Mutating a minibinder against a Chloroflexota protein

The target was the pyridoxamine 5'-phosphate oxidase N-terminal domain-containing protein from Chloroflexota.

Target sequence: MNETPLEQVRAFLEAQYTLTLATRGSHGEPQAADLYYVLLDGLKMGFISAGSSRHIANIRRDPRVACTVHAMATQWRDIHGVQIEGTCAPLTGWEGMRAWARYVARFPFVLRDAPLREALQGMQLYCITPHWVRWIDNGVELGYKVEFEL

Starting minibinder: DDDDDDDEGSEKRALKIVRSLIKYLMKSKKLDGELLDALMKILEELIKKIRGIPDEEIREVAIDILELLIKGLRRLKEENEEEEEEEED

Modelled complex:
């Protein structure tokens, strides 16, 4: 394939559904959470969360985050995924509504289940803006990785 | 209450309409097939009206949002119909 690493990462992120988000607690301790996400322009990633959640409290204190997205692998040659460092902030306005529409298009079950809709009504959209990305793909060769900045 | 009359009044109205549609979808207790069809038709008609907005950036973003919502509603209707067929077996 003649795809660039950026194109490979974008295609991979479009095919996945969840990310693991790492945030920093009030004493510097790490915290991780799994989140559904939608891919936005520029490899930004949008997700929905309650403002009262622990990872949002952490982000409000320190917006620096890391996240990973990986595919299931049962063999070492199948290991591939993305590691990202960036910042996270609330997403509002037209961009927030576009992200919400992408979320609905990708996860229509949020509209089917009334209890889920009610739980989500008080939640907000947040955006991870990447500045550093690592692509890992053992399918190319063992330990293959490409890093780039945004 | 006259802030609606500024130069961005058309954009503000479009944003309010889209936000209201999203809020309606999230608060509805039943999204059956008949309602989903009506909502998709309403969204399609709104796209036609938005094509008349002169600001290209506003027009593109609004249409993109509405098309995404229609896609989500269509998928929801298809998934509901598949579940009903499986239950008959």
């Amino acid at each position: 394939m003649n795809e660039t690493p950026l194109e490979q990462v974008r295609a991979f992120l479009e095919a996945q559904y969840t990310l693991t988000l790492a945030t920093r607690g009030s004493h510097g301790e790490p915290q991780a959470a799994d989140l559904y996400y939608v891919l936005l322009d520029g490899l930004k990633m949008g997700f929905i969360s309650a403002g009262s959640s622990r990872h949002i409290a952490n982000i409000r204190r320190d917006p620096r985050v890391a996240c990973t997205v990986h595919a299931m692998a049962t063999q070492w040659r199948d290991i591939h995924g993305v590691q990202i460092e960036g910042t996270c902030a609330p997403l509002t306005g037209w961009e927030g509504m576009r992200a919400w529409a992408r979320y609905v298009a990708r996860f229509p079950f949020v509209l089917r289940d009334a209890p889920l809709r009610e739980a989500l009504q008080g939640m907000q959209l947040y955006c991870i803006t990447p500045h550093w990305v690592r692509w890992i793909d053992n399918g190319v060769e063992l330990g293959y990785k490409v890093e780039f900045e945004l | 209450d006259d802030d609606d009359d500024d130069d961005e009044g058309s954009e503000k109205r479009a944003l309010k309409i889209v936000r209201s549609l999203i809020k309606y979808l999230m608060k509805s207790k039943k999204l059956d097939g008949e309602l989903l069809d009506a909502l998709m038709k309403i969204l399609e008609e709104l796209i036609k009206k938005i094509r008349g907005i002169p600001d290209e950036e506003i027009r593109e973003v609004a249409i993109d949002i509405l098309e995404l919502l229609i896609k989500g509603l269509r998928r929801l209707k298809e998934e509901n119909e598949e579940e009903e067929e499986e239950e008959e077996d």

All structures and binding effects here are computed predictions that would need checking at the bench.

The first trial, S28H, ranked about the same as the starting design, which stayed the parent (the best design so far, on which each trial was built). Ser28, in a binder loop, formed a backbone hydrogen bond with target Arg117, and histidine did likewise. Backbone bonding can survive a change of side chain, which may explain the tie.

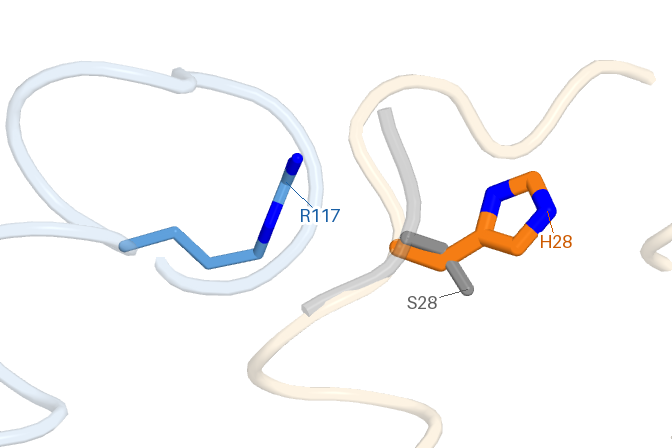
S28H near target Arg117, with the old side chain in gray, the new one in orange and the target in blue. Each close-up shows one of several predicted models, with close polar atoms joined by dashes; the text counts only contacts that most of the models share.

G72A was predicted to strengthen binding and became the parent. Gly72, in the binder's third helix, only grazed target Val104, Ala105 and Pro108, whereas alanine packed against Val104. The added methyl probably filled a small hydrophobic gap, and alanine also favors a helix more than glycine does. Elsewhere, binder Leu25 and Leu31 gained contact with target Leu111 and Arg117, respectively, while binder Lys71 lost contact with target Ala105.

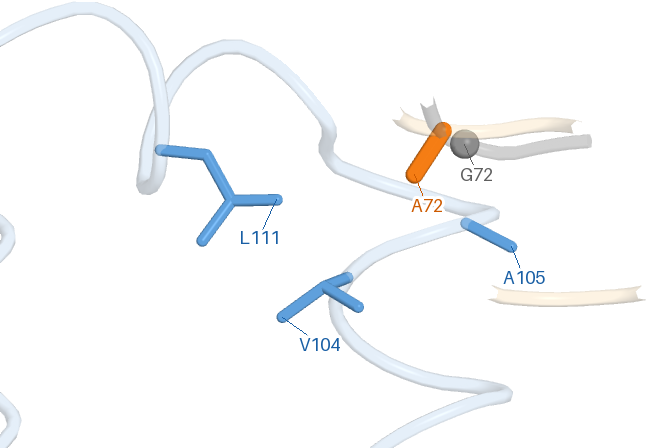
G72A with target Val104, Ala105 and Leu111.

I22A and L31V together ranked far worse and were discarded. In the parent, Ile22 of the first helix lay against target Trp100, and loop residue Leu31 against target Leu111 and Arg117. The variant could not be placed reliably on the target. Shortening both side chains plausibly removed too much hydrophobic packing, but their separate effects were not resolved.

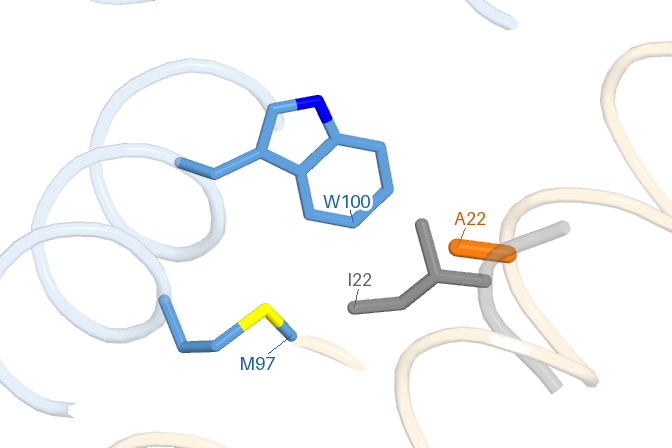
I22A beside target Met97 and Trp100.

L68N came out ahead in the prediction and was carried forward. Leu68, on the binder's third helix, had packed against target Ala101 and Arg102. Asparagine kept both and also met target Ala105, as did binder Lys71 once more. A compact polar side chain may have suited a spot next to a charged arginine better than leucine did.

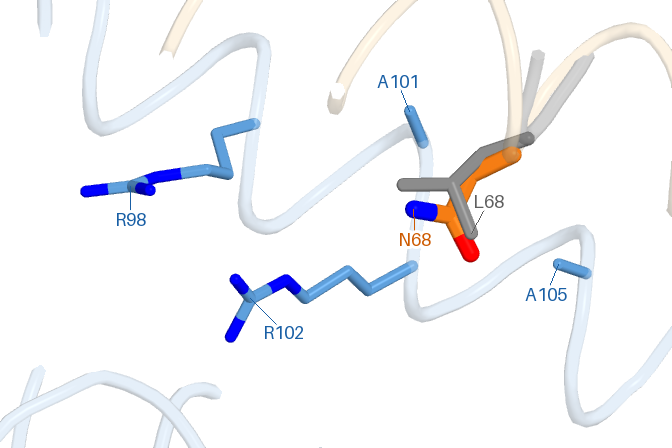
L68N among target Arg98, Ala101, Arg102 and Ala105.

S28Q ranked better, giving a new parent. Glutamine made the backbone hydrogen bond with target Arg117 just as serine and histidine had, and binder Leu25 lost its own backbone bond to that arginine. The contacts did not explain the gain.

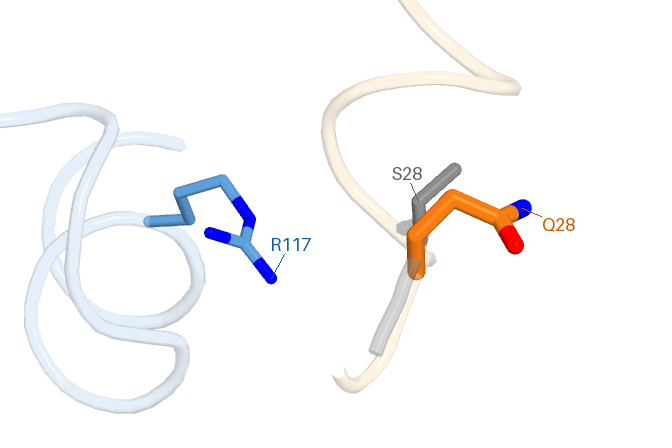
S28Q next to target Arg117.

L15Q left predicted binding about unchanged and was not kept. Leu15, in the binder's first helix, rested against target Trp94 and Met97, and glutamine reached both, although binder Arg19 lost contact with that methionine. Glutamine's methylene groups could apparently stand in for leucine despite its polar tip.

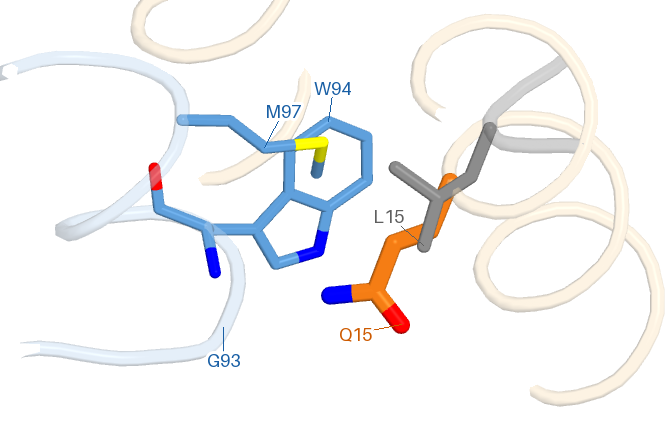
L15Q with target Gly93, Trp94 and Met97.

The pair L31Y and L69D came out far behind in the prediction and was dropped. Binder Leu31 had leaned on target Arg117, and Leu69, in the binder's third helix, on target Trp100 and Ala101. No dependable bound structure emerged for the variant. Burying aspartate's charge against a nonpolar patch would be costly, and tyrosine might have crowded the loop, so either or both could have been responsible.

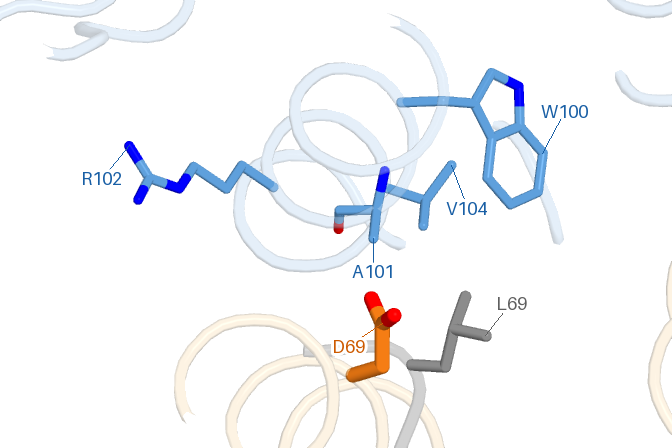
L69D, with the variant laid onto the earlier design's pose, near target Trp100, Ala101, Arg102 and Val104.

L25V with N68S was predicted to weaken binding, so the parent stood. Leu25, in the binder's first helix, had packed against target Leu111; valine gave that up and made a backbone hydrogen bond with target Arg117. At binder position 68, serine kept target Ala101 and Arg102 but lost Ala105. Each shorter side chain thus lost a packing partner, and either loss may have mattered.

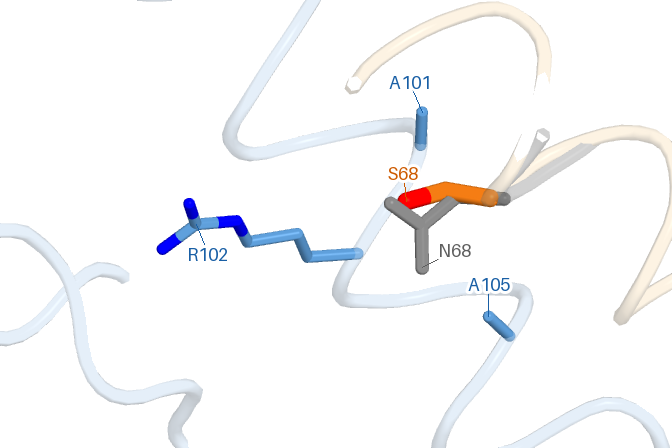
N68S facing target Ala101, Arg102 and Ala105.

I65A combined with L76V ranked far better, and both mutations, in the binder's third helix, entered the parent. Ile65 had contacted target Trp94, Met97, Arg98 and Ala101, and alanine retained all but Ala101. Binder Val76 met target Leu111 and Arg112, as leucine had. Binder Glu11 also gained a backbone hydrogen bond with target Trp94, and binder Leu15 and Val61 picked up target Gly93 and Glu95, respectively, while binder Arg19 came off target Met97. Less bulk may have let the helices settle closer to the target, though neither mutation could be credited alone.

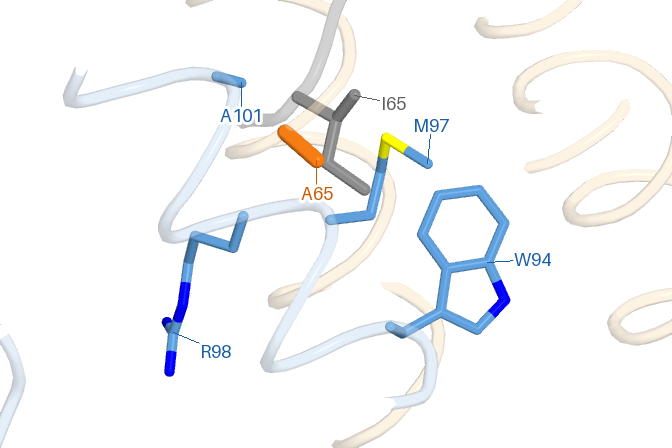
I65A among target Trp94, Met97, Arg98 and Ala101.

K29E came out level with the parent and was set aside. Lys29, in the binder loop, had a backbone hydrogen bond with target Arg117, while glutamate only brushed target Ala114 and Arg117. Reversing the charge produced no salt bridge, and the lost bond appeared dispensable.

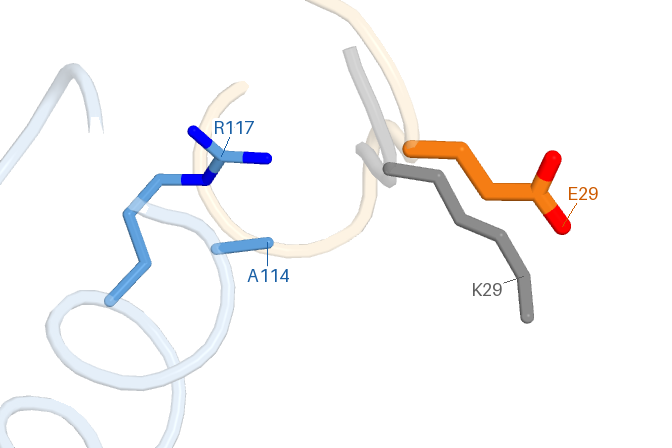
K29E near target Ala114 and Arg117.

With E11D the ranking hardly moved, and the parent kept glutamate. Either acid at this position in the binder's first helix gave a backbone hydrogen bond with target Trp94, so the extra methylene seemed to matter little.

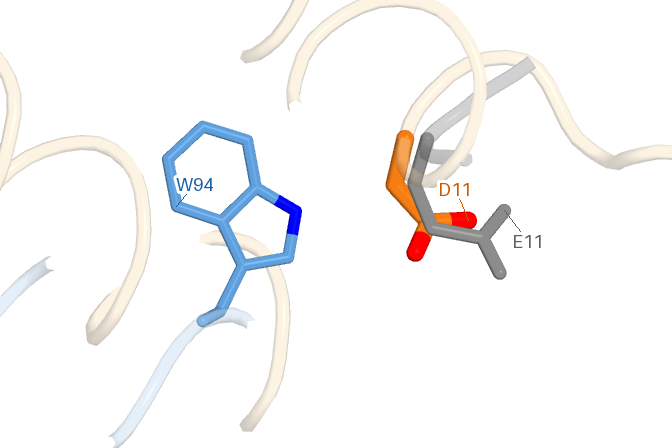
E11D beside target Trp94.

M26L ranked about the same and was not adopted. Met26, near the end of the binder's first helix, nestled among target Trp100, Leu111, Arg117, Leu120 and Gln121, with a backbone hydrogen bond to Gln121. Leucine preserved everything except the Leu111 contact, presumably filling the site well enough. Binder Val76 also lost target Leu111, and binder Asn80 its hydrogen bond to target Arg112, at no evident cost.

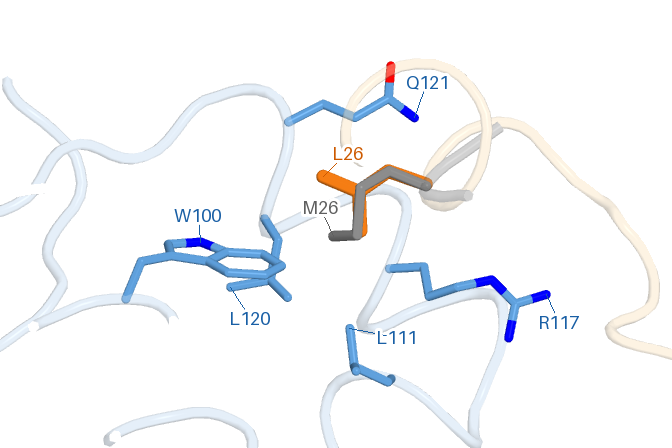
M26L with target Trp100, Leu111, Arg117, Leu120 and Gln121.

E83D made no real difference to predicted binding, leaving the parent in place. Glu83, on the binder's third helix, formed a salt bridge with target Arg112, and the shorter aspartate still reached it, which probably accounted for the tie. Binder Glu79 added a backbone hydrogen bond with the same arginine.

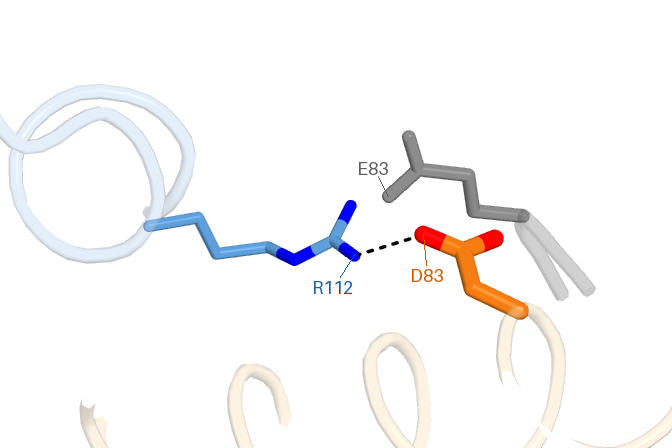
E83D next to target Arg112.

L15V was predicted to weaken binding greatly and was rejected. Binder Leu15 by now covered target Gly93, Trp94 and Met97, but valine reached only Trp94, and binder Lys71 lost target Ala105. Since glutamine had been tolerated here in an earlier parent, reach probably mattered more than hydrophobicity alone. Valine also branches close to the backbone, which suits a helix less well.

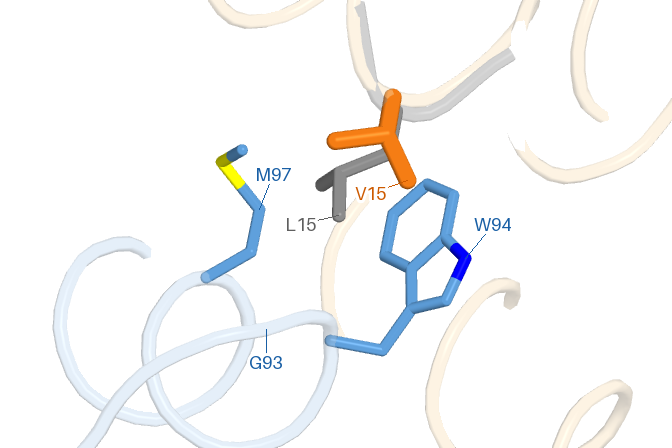
L15V facing target Gly93, Trp94 and Met97.

L31E ranked far worse, and leucine stayed. Binder Leu31 had packed against target Arg117, and glutamate replaced that packing with a salt bridge. Arginine has a nonpolar stem as well as a charged tip, and the new ion pair may not have repaid the lost packing and the cost of stripping water from a carboxylate. Both earlier pairs that replaced Leu31 had also fallen far behind, consistent with a preference for leucine.

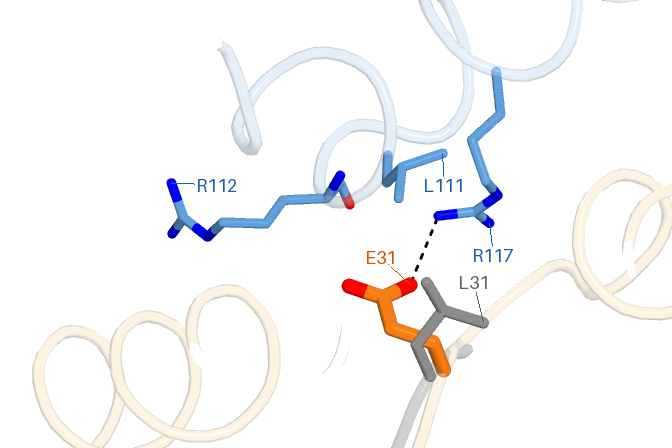
L31E with target Leu111, Arg112 and Arg117.

K27I roughly tied with the parent and was not carried forward. Both lysine and isoleucine, at the end of the binder's first helix, merely skimmed target Gln121, suggesting a peripheral position. Binder Lys29 and Asn80 lost their hydrogen bonds with target Arg117 and Arg112, respectively, and binder Val76 its contact with target Leu111, without an apparent penalty.

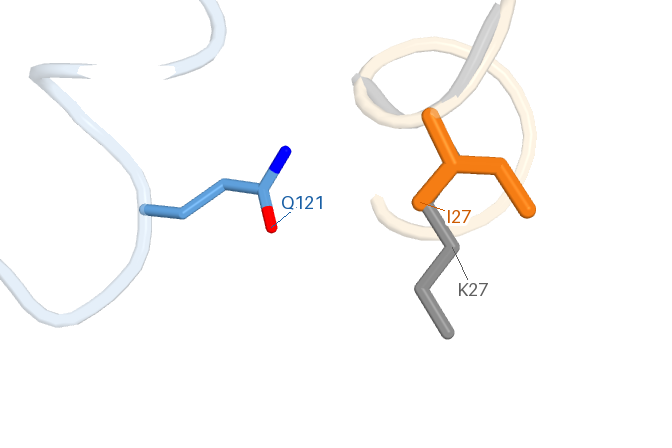
K27I near target Gln121.

R19V came out far behind in the prediction and was discarded. Arg19, in the binder's first helix, had only glancing contact with target Gly93 and Met97, whereas valine packed against Met97. Binder Lys12, Lys16 and Ile22 gained contact with target Trp94, Met97 and Val104, respectively. However, binder Glu11 lost its backbone bond with target Trp94, and binder Leu15 and Val18 lost target Gly93 and Met97, respectively. This suggested that the helix had shifted into a less favorable position despite its new contacts.

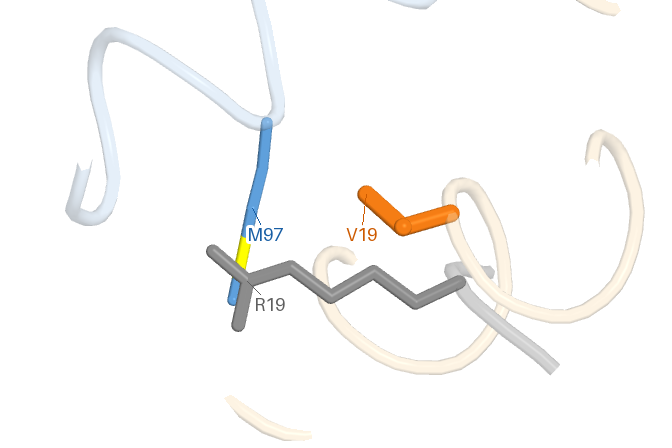
R19V beside target Met97, with the old binder laid onto the new pose.

L73Q ranked far worse and was dropped. Leu73, in the binder's third helix, scarcely reached target Leu111, and the variant had no trustworthy placement, so direct contacts explained little. The leucine may have supported the binder's own hydrophobic core, where a polar amide would fit poorly.

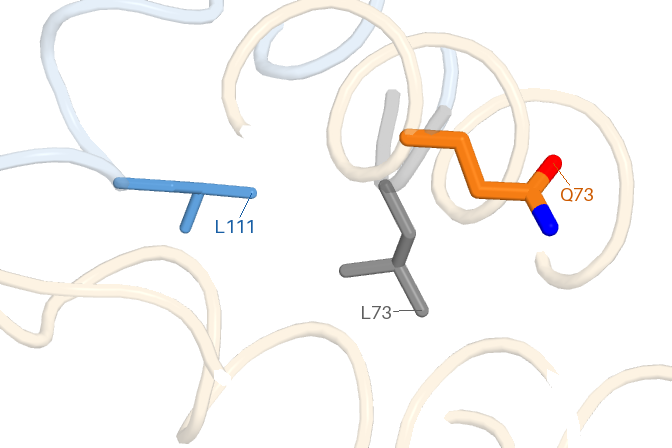
L73Q near target Leu111, with the variant laid onto the earlier design's pose.

D64Y was predicted to weaken binding sharply, so the parent was retained. Asp64, on the binder's third helix, had packed against target Arg98 and formed salt bridges with target Arg98 and Arg102. With tyrosine, the bound arrangement was uncertain. A bulky neutral ring probably could not replace a small negative charge shared by these arginines.

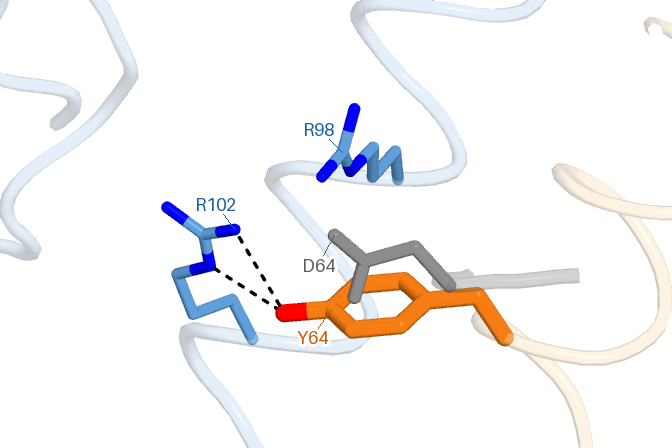
D64Y with target Arg98 and Arg102.

The best design overall carried S28Q, I65A, L68N, G72A and L76V. It ranked far better than the start, and its interface was predicted with confidence.

Final sequence: DDDDDDDEGSEKRALKIVRSLIKYLMKQKKLDGELLDALMKILEELIKKIRGIPDEEIREVAIDALENLIKALRRVKEENEEEEEEEED

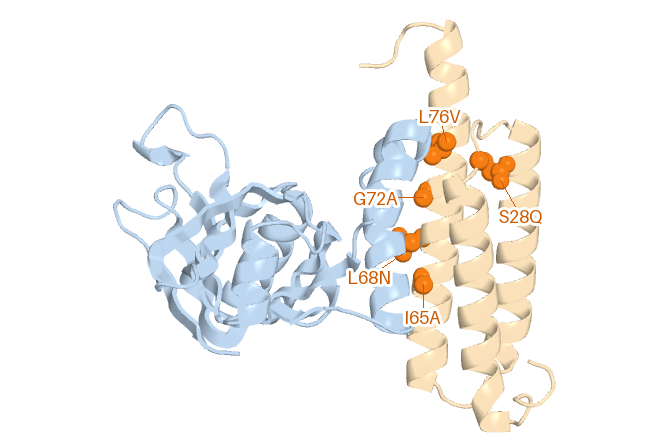
The final complex, with the target in pale blue, the binder in pale orange and the side chains that differ from the start as orange spheres.

Taken together, the predictions favored a binder that covered the target's hydrophobic surface around Trp94, Met97 and Trp100, using Leu15, Val18, Ile22 and Met26 from its first helix and Leu69 from its third. Binder position 15 appeared to need the reach of leucine or glutamine, and position 26 accepted methionine or leucine. In the binder loop beside target Arg117, leucine was preferred at 31 and, for unclear reasons, glutamine at 28.

Along the binder's third helix, the predictions favored compact side chains: Ala72 against target Val104, Asn68 beside target Ala101, Arg102 and Ala105, and Ala65 with Val76, tested only as a pair. They also favored binder Asp64 against target Arg98 and Arg102, and accepted either acid at binder position 83 opposite target Arg112. The binder changes to avoid were valine at 15 or 19, glutamate at 31 despite its salt bridge, tyrosine at 64 and glutamine at 73, along with the combinations I22A with L31V, L31Y with L69D and, less severely, L25V with N68S.